The starting design is a 73-residue minibinder that lays its strands alongside those of its target, a CN hydrolase domain-containing protein from Clostridia.

Target sequence: MNGITVGIRICFEVRFPEYFRELYCQNTDLNVILFYDVSDNNDTDRYNLLKTHLQTRAVENICPILSVSSIAPFQTASTMFVGKSGQIIIECNRNHENLMVCSF

Starting design: RAVFPFYFSEDGSNPQAAVVALEREGDRFRITVREFRSPEEAEEEAADAEEVVWIVVGRGARSVAPRVFRFNL

Computed backbone of the complex, before any changes:
Amino acid sequence: MNGITVGIRICFEVRFPEYFRELYCQNTDLNVILFYDVSDNNDTDRYNLLKTHLQTRAVENICPILSVSSIAPFQTASTMFVGKSGQIIIECNRNHENLMVCSF
Amino acid sequence: RAVFPFYFSEDGSNPQAAVVALEREGDRFRITVREFRSPEEAEEEAADAEEVVWIVVGRGARSVAPRVFRFNL
């Protein structure tokens, strides 16, 4: 068809592959995951782990992922766009107001 | 043009918004994400949209909203 199908997931659901596999079974063209994940400190370990989850979920389902995160005192998750090959195509600076533009 | 104002709020008051816009660009789709919008700014960005889907995320939220949306852009 000529439209676009968008799937939505939230926060911890990135840690479990079945949530994105369910979107794959519904033929989503873009998967969006929303994070309300803030901290008093810059938690680089959590941030790096999150990125590996996003890359894996994108490539294993051959579907790009747009990650959109809340602002924080400290933003653990960055807003980013991951291609269907698992490559991080754009990653916004954490704790800043961003304008991100991409195409797929 | 489809627009998702994603609202992030701990208790439903004073939400922050990230506004995601999708529009067709030939055989591809363009995504625009504008962060840290007020609810008023998010409404303004959504005013001219053909499709609008509001989604609210609380801290520790589980997925209770509709999971899949289809747009004819």

The binder's third strand pairs with the target's Asn98–Phe104 stretch, while its fifth strand and the preceding loop pair with the target's Ile4–Ile8. The binder's first strand presents Phe4, Phe6 and Phe8 to a largely hydrophobic surface. All structures and outcomes here are computed predictions, untested by experiment. Each step mutates the baseline, the best design so far.

## Step 1: R67E

Problem: What does reversing a loop charge with R67E do?

Solution: Predicted binding is essentially unchanged. Glu67 keeps the backbone hydrogen bond to target Ile8 and adds a salt bridge to target Arg9. Lost hydrogen bonds to the target's Glu13 and Ser103 may offset this.

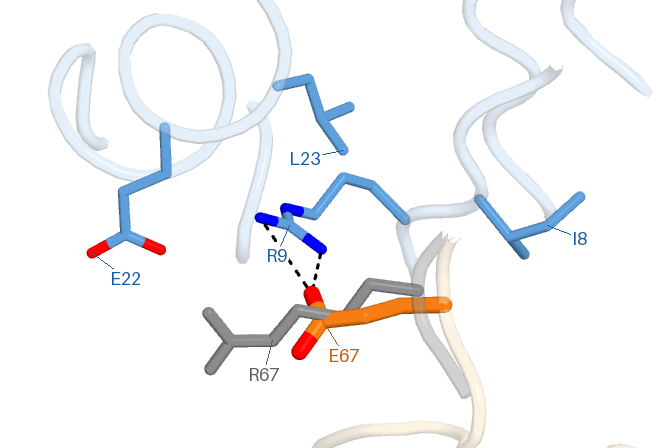
R67E near target Ile8 and Arg9, with the old side chain gray, the new one orange and target residues blue. Each close-up shows one of several predicted models, with close polar atoms joined by dashes; a bond that most other predictions lack is treated as absent in the text.

## Step 2: R67Q

Problem: How does the neutral R67Q compare with the baseline?

Solution: It is predicted to be tolerated, without gain. Gln67 leans against target Ile8 and retains the backbone bond. All three residues make that bond, suggesting the main chain matters more than charge here.

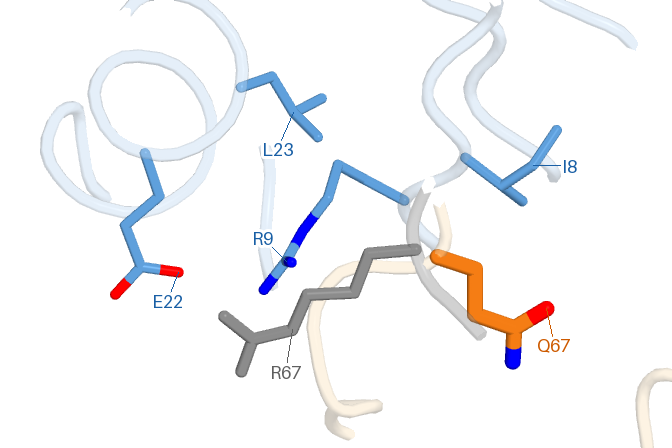
R67Q beside target Ile8 and Arg9.

## Step 3: S63A

Problem: What happens when S63A removes a loop hydroxyl?

Solution: The modelled interaction holds level. Ser63's backbone hydrogen-bonds to target Glu13, whereas Ala63 has no steady partner, so that bond appears dispensable.

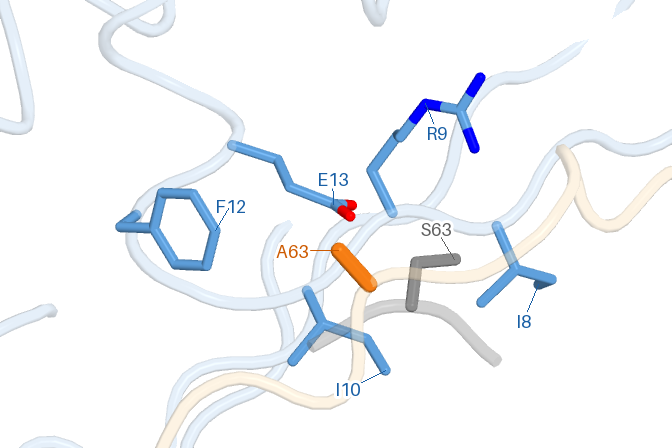
S63A near target Phe12 and Glu13.

## Step 4: F8Y

Problem: How does F8Y, adding a hydroxyl on the first strand, fare?

Solution: Expected affinity stays about the same. Phe8 nestles among the target's Phe35, Tyr36 and Val68–Ser70. Tyr8 occupies the same site and hydrogen-bonds to that valine's backbone, perhaps only repaying the cost of taking its hydroxyl out of water.

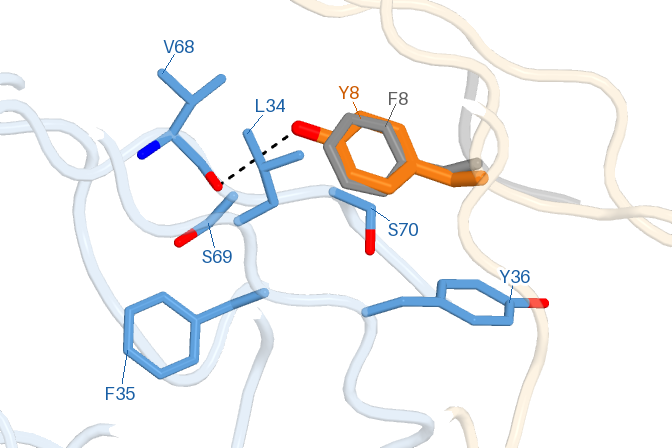
F8Y among target Phe35, Tyr36 and Val68–Ser70.

## Step 5: R30L

Problem: What follows from the hydrophobic R30L on the third strand?

Solution: Predicted stability of the complex scarcely moves. Arginine and leucine both rest against target Val101, so the charge seems unnecessary.

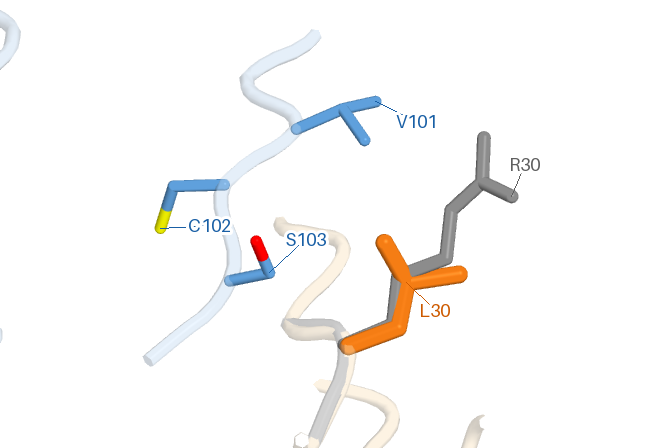
R30L next to target Val101–Ser103.

## Step 6: F8W

Problem: What does a larger ring, F8W, do?

Solution: It is predicted to destabilize the complex. Trp8 trades side-chain packing against target Phe35 for a hydrogen bond to its backbone, and binder Glu25 loses its bond to target Ser103. Since phenylalanine and tyrosine both suit this site, the double ring may fit less well.

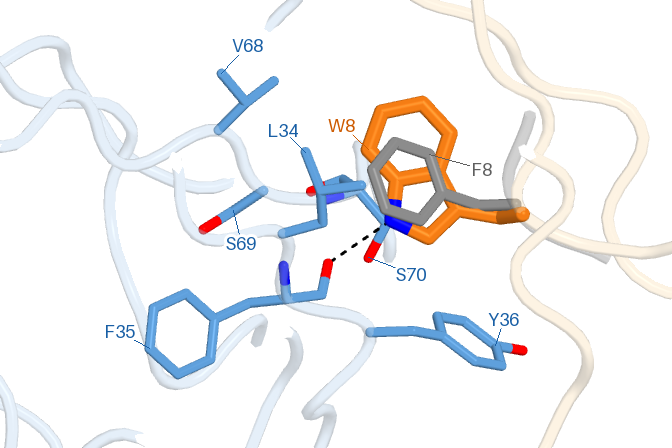
F8W among target Phe35, Tyr36 and Val68–Ser70.

## Step 7: A61G

Problem: How does trimming a loop residue with A61G affect binding?

Solution: No real change is predicted. Ala61 only grazes target Ile10, and Gly61 brushes that residue and target Cys11, so the methyl group probably contributes little.

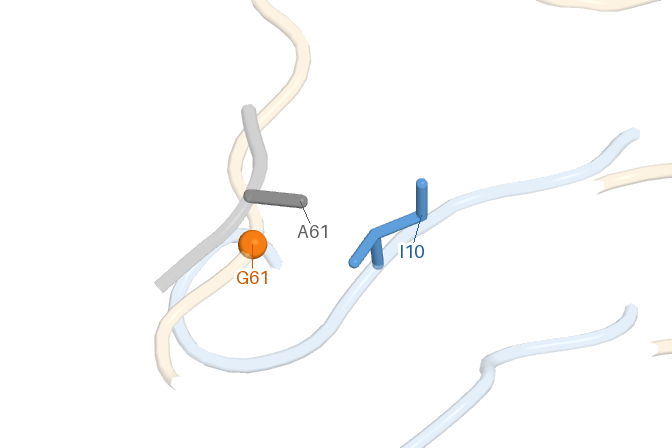
A61G near target Ile10.

## Step 8: P5L

Problem: What is the effect of P5L in the first strand?

Solution: Predicted binding is stronger, and this becomes the baseline. Neither residue steadily touches the target, so direct contacts do not explain it. Proline lacks a backbone NH and suits strands poorly; leucine may better support the strand carrying the binder's Phe4, Phe6 and Phe8.

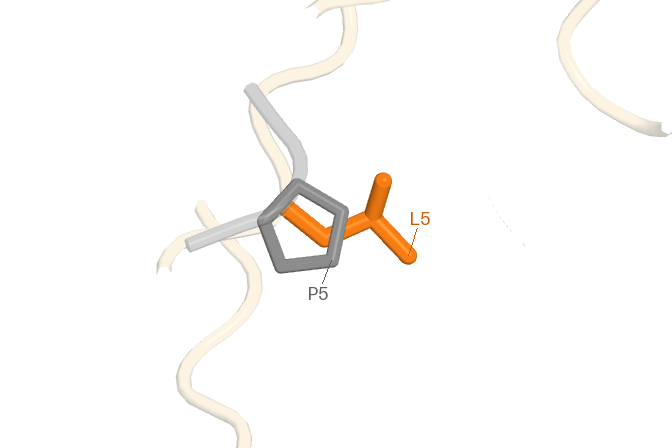
P5L, with no target residue close enough to be drawn.

## Step 9: R62K

Problem: What comes of exchanging positive loop residues with R62K?

Solution: The swap is predicted to be neutral. Both side chains lie against target Phe12, plausibly through their long hydrocarbon stems.

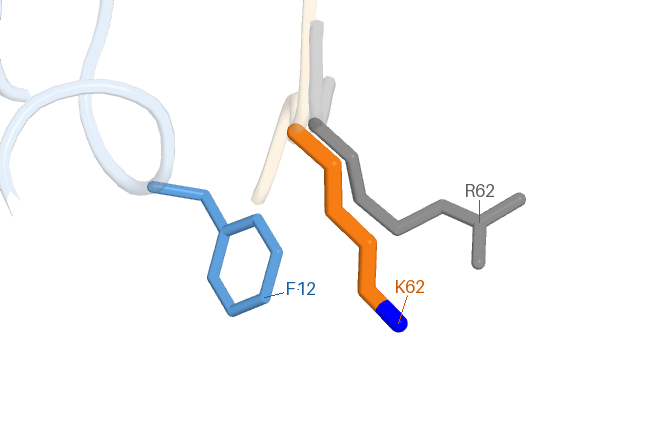
R62K beside target Phe12.

## Step 10: E35Q and W54R

Problem: How do E35Q and W54R, on the third and fourth strands, fare together?

Solution: The pair is expected to enhance affinity, and both join the baseline. Gln35 preserves glutamate's hydrogen bonds to the target's Thr79 and Asn98 and adds one to the backbone of target Ser69; unlike a carboxylate, an amide can donate as well as accept. Neither Trp54 nor Arg54 steadily contacts the target. Neither mutation is tested alone, so the credit cannot be assigned.

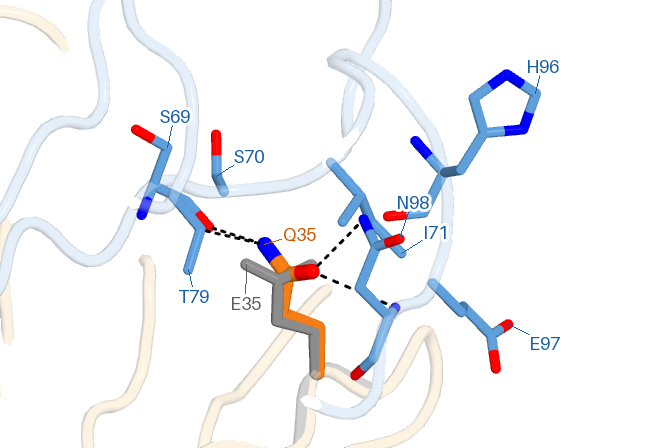
E35Q among target Ser69, Thr79 and Asn98.

## Step 11: F29Y

Problem: What does F29Y do on the third strand?

Solution: The modelled interaction is about as strong as before. Tyr29 keeps phenylalanine's contacts with the target's Ile4 and Phe104 and hydrogen-bonds to the backbone of target Gly3. Meanwhile, binder Arg24 loses its bond to target Asn2, possibly cancelling the benefit.

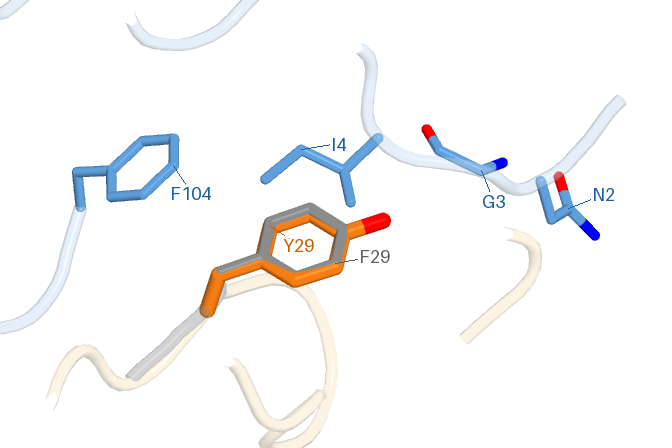
F29Y near target Gly3, Ile4 and Phe104.

## Step 12: F29L

Problem: What if F29L removes the ring instead?

Solution: This is predicted to be tolerated, with no advantage. Leu29 still meets the target's Ile4 and Phe104 and pairs with the latter's backbone, suggesting that aliphatic bulk is enough.

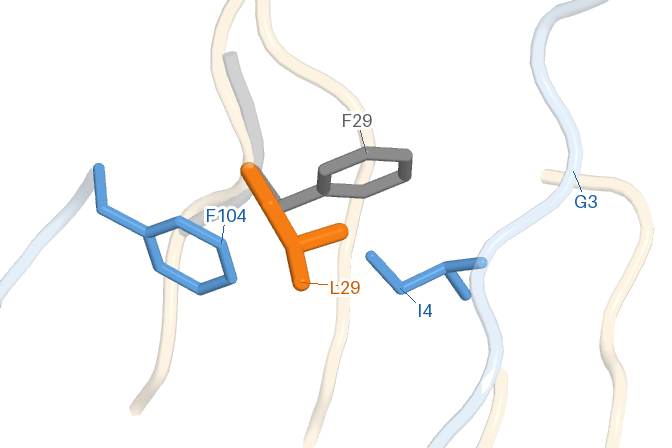
F29L beside target Ile4 and Phe104.

## Step 13: S63F

Problem: How does placing a ring in the loop with S63F turn out?

Solution: Predicted binding stays similar. Phe63 exchanges serine's hydrogen bond to target Glu13 for contact with the target's Arg9 and Ile10. With alanine also accepted, this position appears permissive.

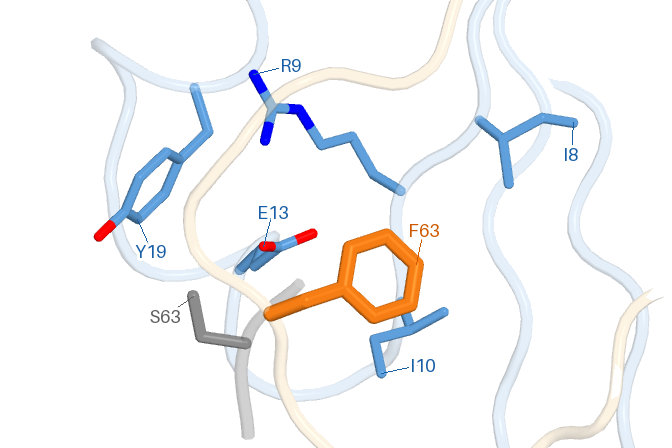
S63F near target Arg9, Ile10 and Glu13.

## Step 14: P66E and V68R

Problem: What results from P66E and V68R at the entrance to the fifth strand?

Solution: Together they leave expected affinity about level. Glu66 gives up proline's contact with target Arg9 and only skims target Ile8. Valine touches the target's Gln26 and Thr28; Arg68 leaves the latter, reaches target Thr5 and hydrogen-bonds to the glutamine's backbone. The loop also loses its bonds to target Glu13, so gains and losses may balance.

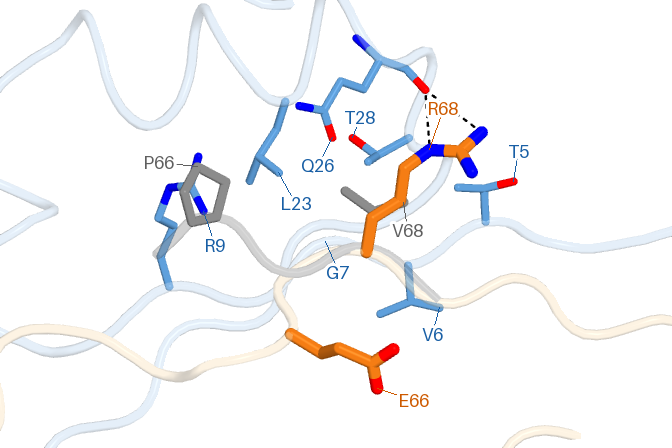
V68R and P66E near target Thr5, Arg9, Gln26 and Thr28.

## Step 15: R30G and A61I

Problem: What happens when R30G shrinks one side chain and A61I enlarges another?

Solution: Little net change is predicted. Gly30 loses the contact with target Val101, and Ile61, despite its size, touches target Ile10 more lightly than alanine does in this baseline. Neither contact seems essential, though the mutations could mask each other.

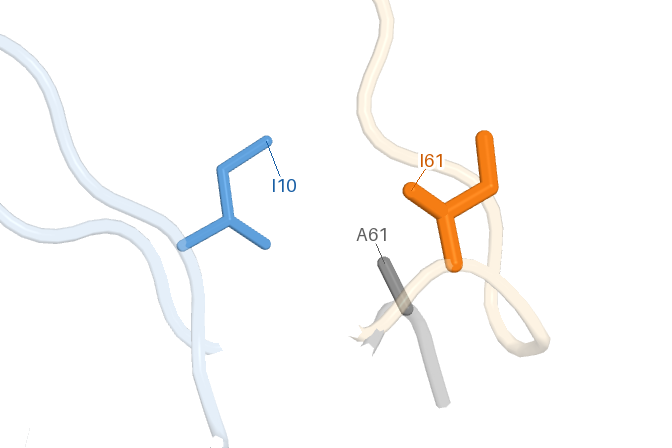
A61I near target Ile10.

## Step 16: F4L

Problem: How does F4L, a smaller hydrophobe on the first strand, compare?

Solution: The complex is predicted to be about equally stable. Phe4 spans the target's Val6 and Ile8, while Leu4 reaches only the isoleucine, which apparently suffices.

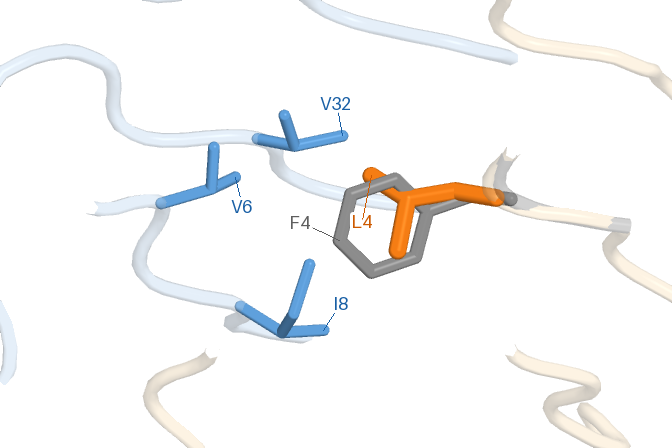
F4L near target Val6, Ile8 and Val32.

## Step 17: Q16D

Problem: What does the shorter, acidic Q16D do on the second strand?

Solution: It is predicted to be advantageous and enters the baseline. Gln16 hydrogen-bonds to the backbones of the target's Ile71 and Ala72. Asp16 keeps the first bond and replaces the second with one to target Ser70. Binder Phe8 also gains contact with the target's Phe35 and Val68. A compact hydrogen-bond acceptor may seat this region more snugly, although binder Glu10 loses its bond to target Tyr36.

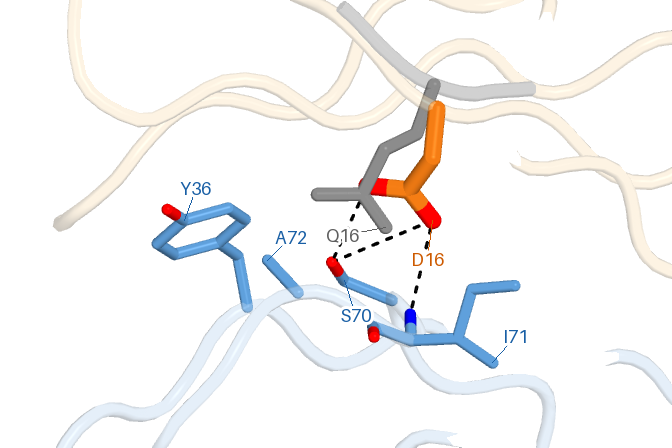
Q16D beside target Ser70, Ile71 and Ala72.

## Step 18: F69Y

Problem: What is the effect of F69Y on the fifth strand?

Solution: Predicted affinity hardly shifts. Both residues pair with the backbone of target Val6 and cover target Ile8; the added hydroxyl finds no target partner.

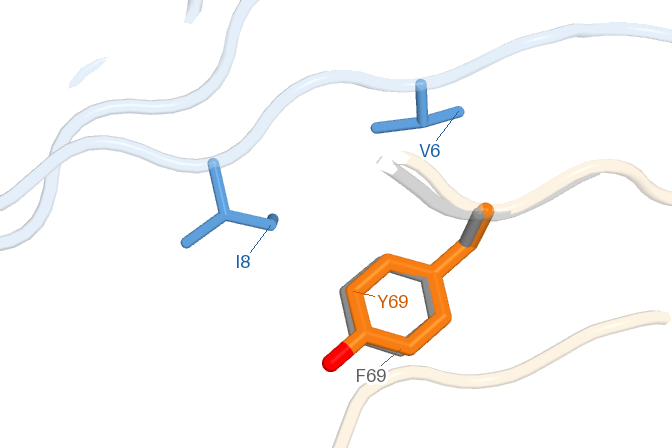
F69Y beside target Val6 and Ile8.

## Step 19: F29Y

Problem: How does F29Y fare in a baseline that now includes Asp16?

Solution: The modelled interaction again stays level. Tyr29 retains its packing and bonds to the backbone of target Gly3, this time with no loss elsewhere, so that bond seems to add little.

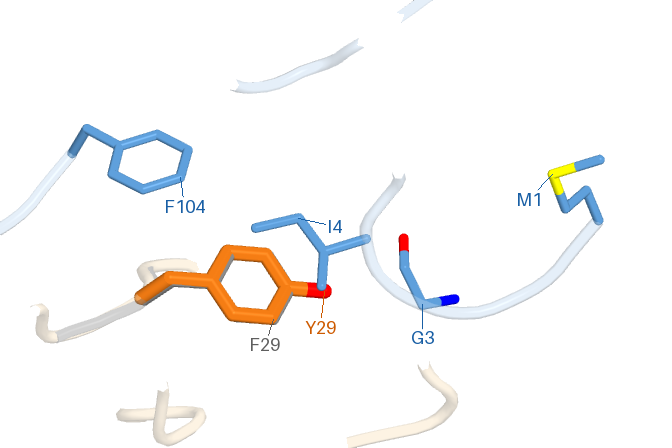
F29Y near target Gly3, Ile4 and Phe104.

## What the target wants

The best design carries P5L, E35Q, W54R and Q16D. Its predicted binding is far stronger than the starting design's, and its interface is modelled with confidence.

Final design: RAVFLFYFSEDGSNPDAAVVALEREGDRFRITVRQFRSPEEAEEEAADAEEVVRIVVGRGARSVAPRVFRFNL

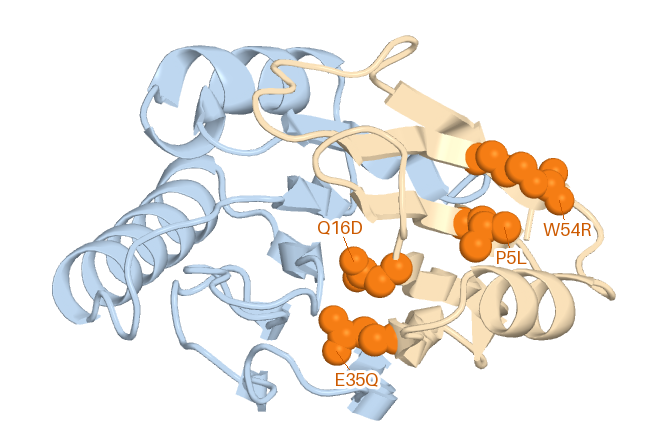
The final complex, with the target pale blue, the binder pale orange and side chains that differ from the start as orange spheres.

The predictions favor a binder that keeps backbone pairing along both target stretches: positions 29, 31, 33 and 35 with the target's Asn98–Phe104, and 67, 69 and 71 with its Ile4–Ile8. Hydrophobic side chains fill the interface. Phenylalanine or leucine serves at binder positions 4 and 29, and phenylalanine or tyrosine at 8 and 69, with tyrosine also accepted at 29. The binder's Phe6, Val20, Ile31, Val33 and Phe71 make further hydrophobic contacts but are untested.

Near the target's Ser69–Ile71, the predictions favor polar partners: aspartate at binder position 16, and glutamine at 35 when accompanied by Arg54. Binder loop positions 61–63 and 67 accept the substitutions tried without predicted gain. The predictions argue against tryptophan at binder position 8, proline at 5, and assuming that an extra hydrogen bond or salt bridge will strengthen binding by itself.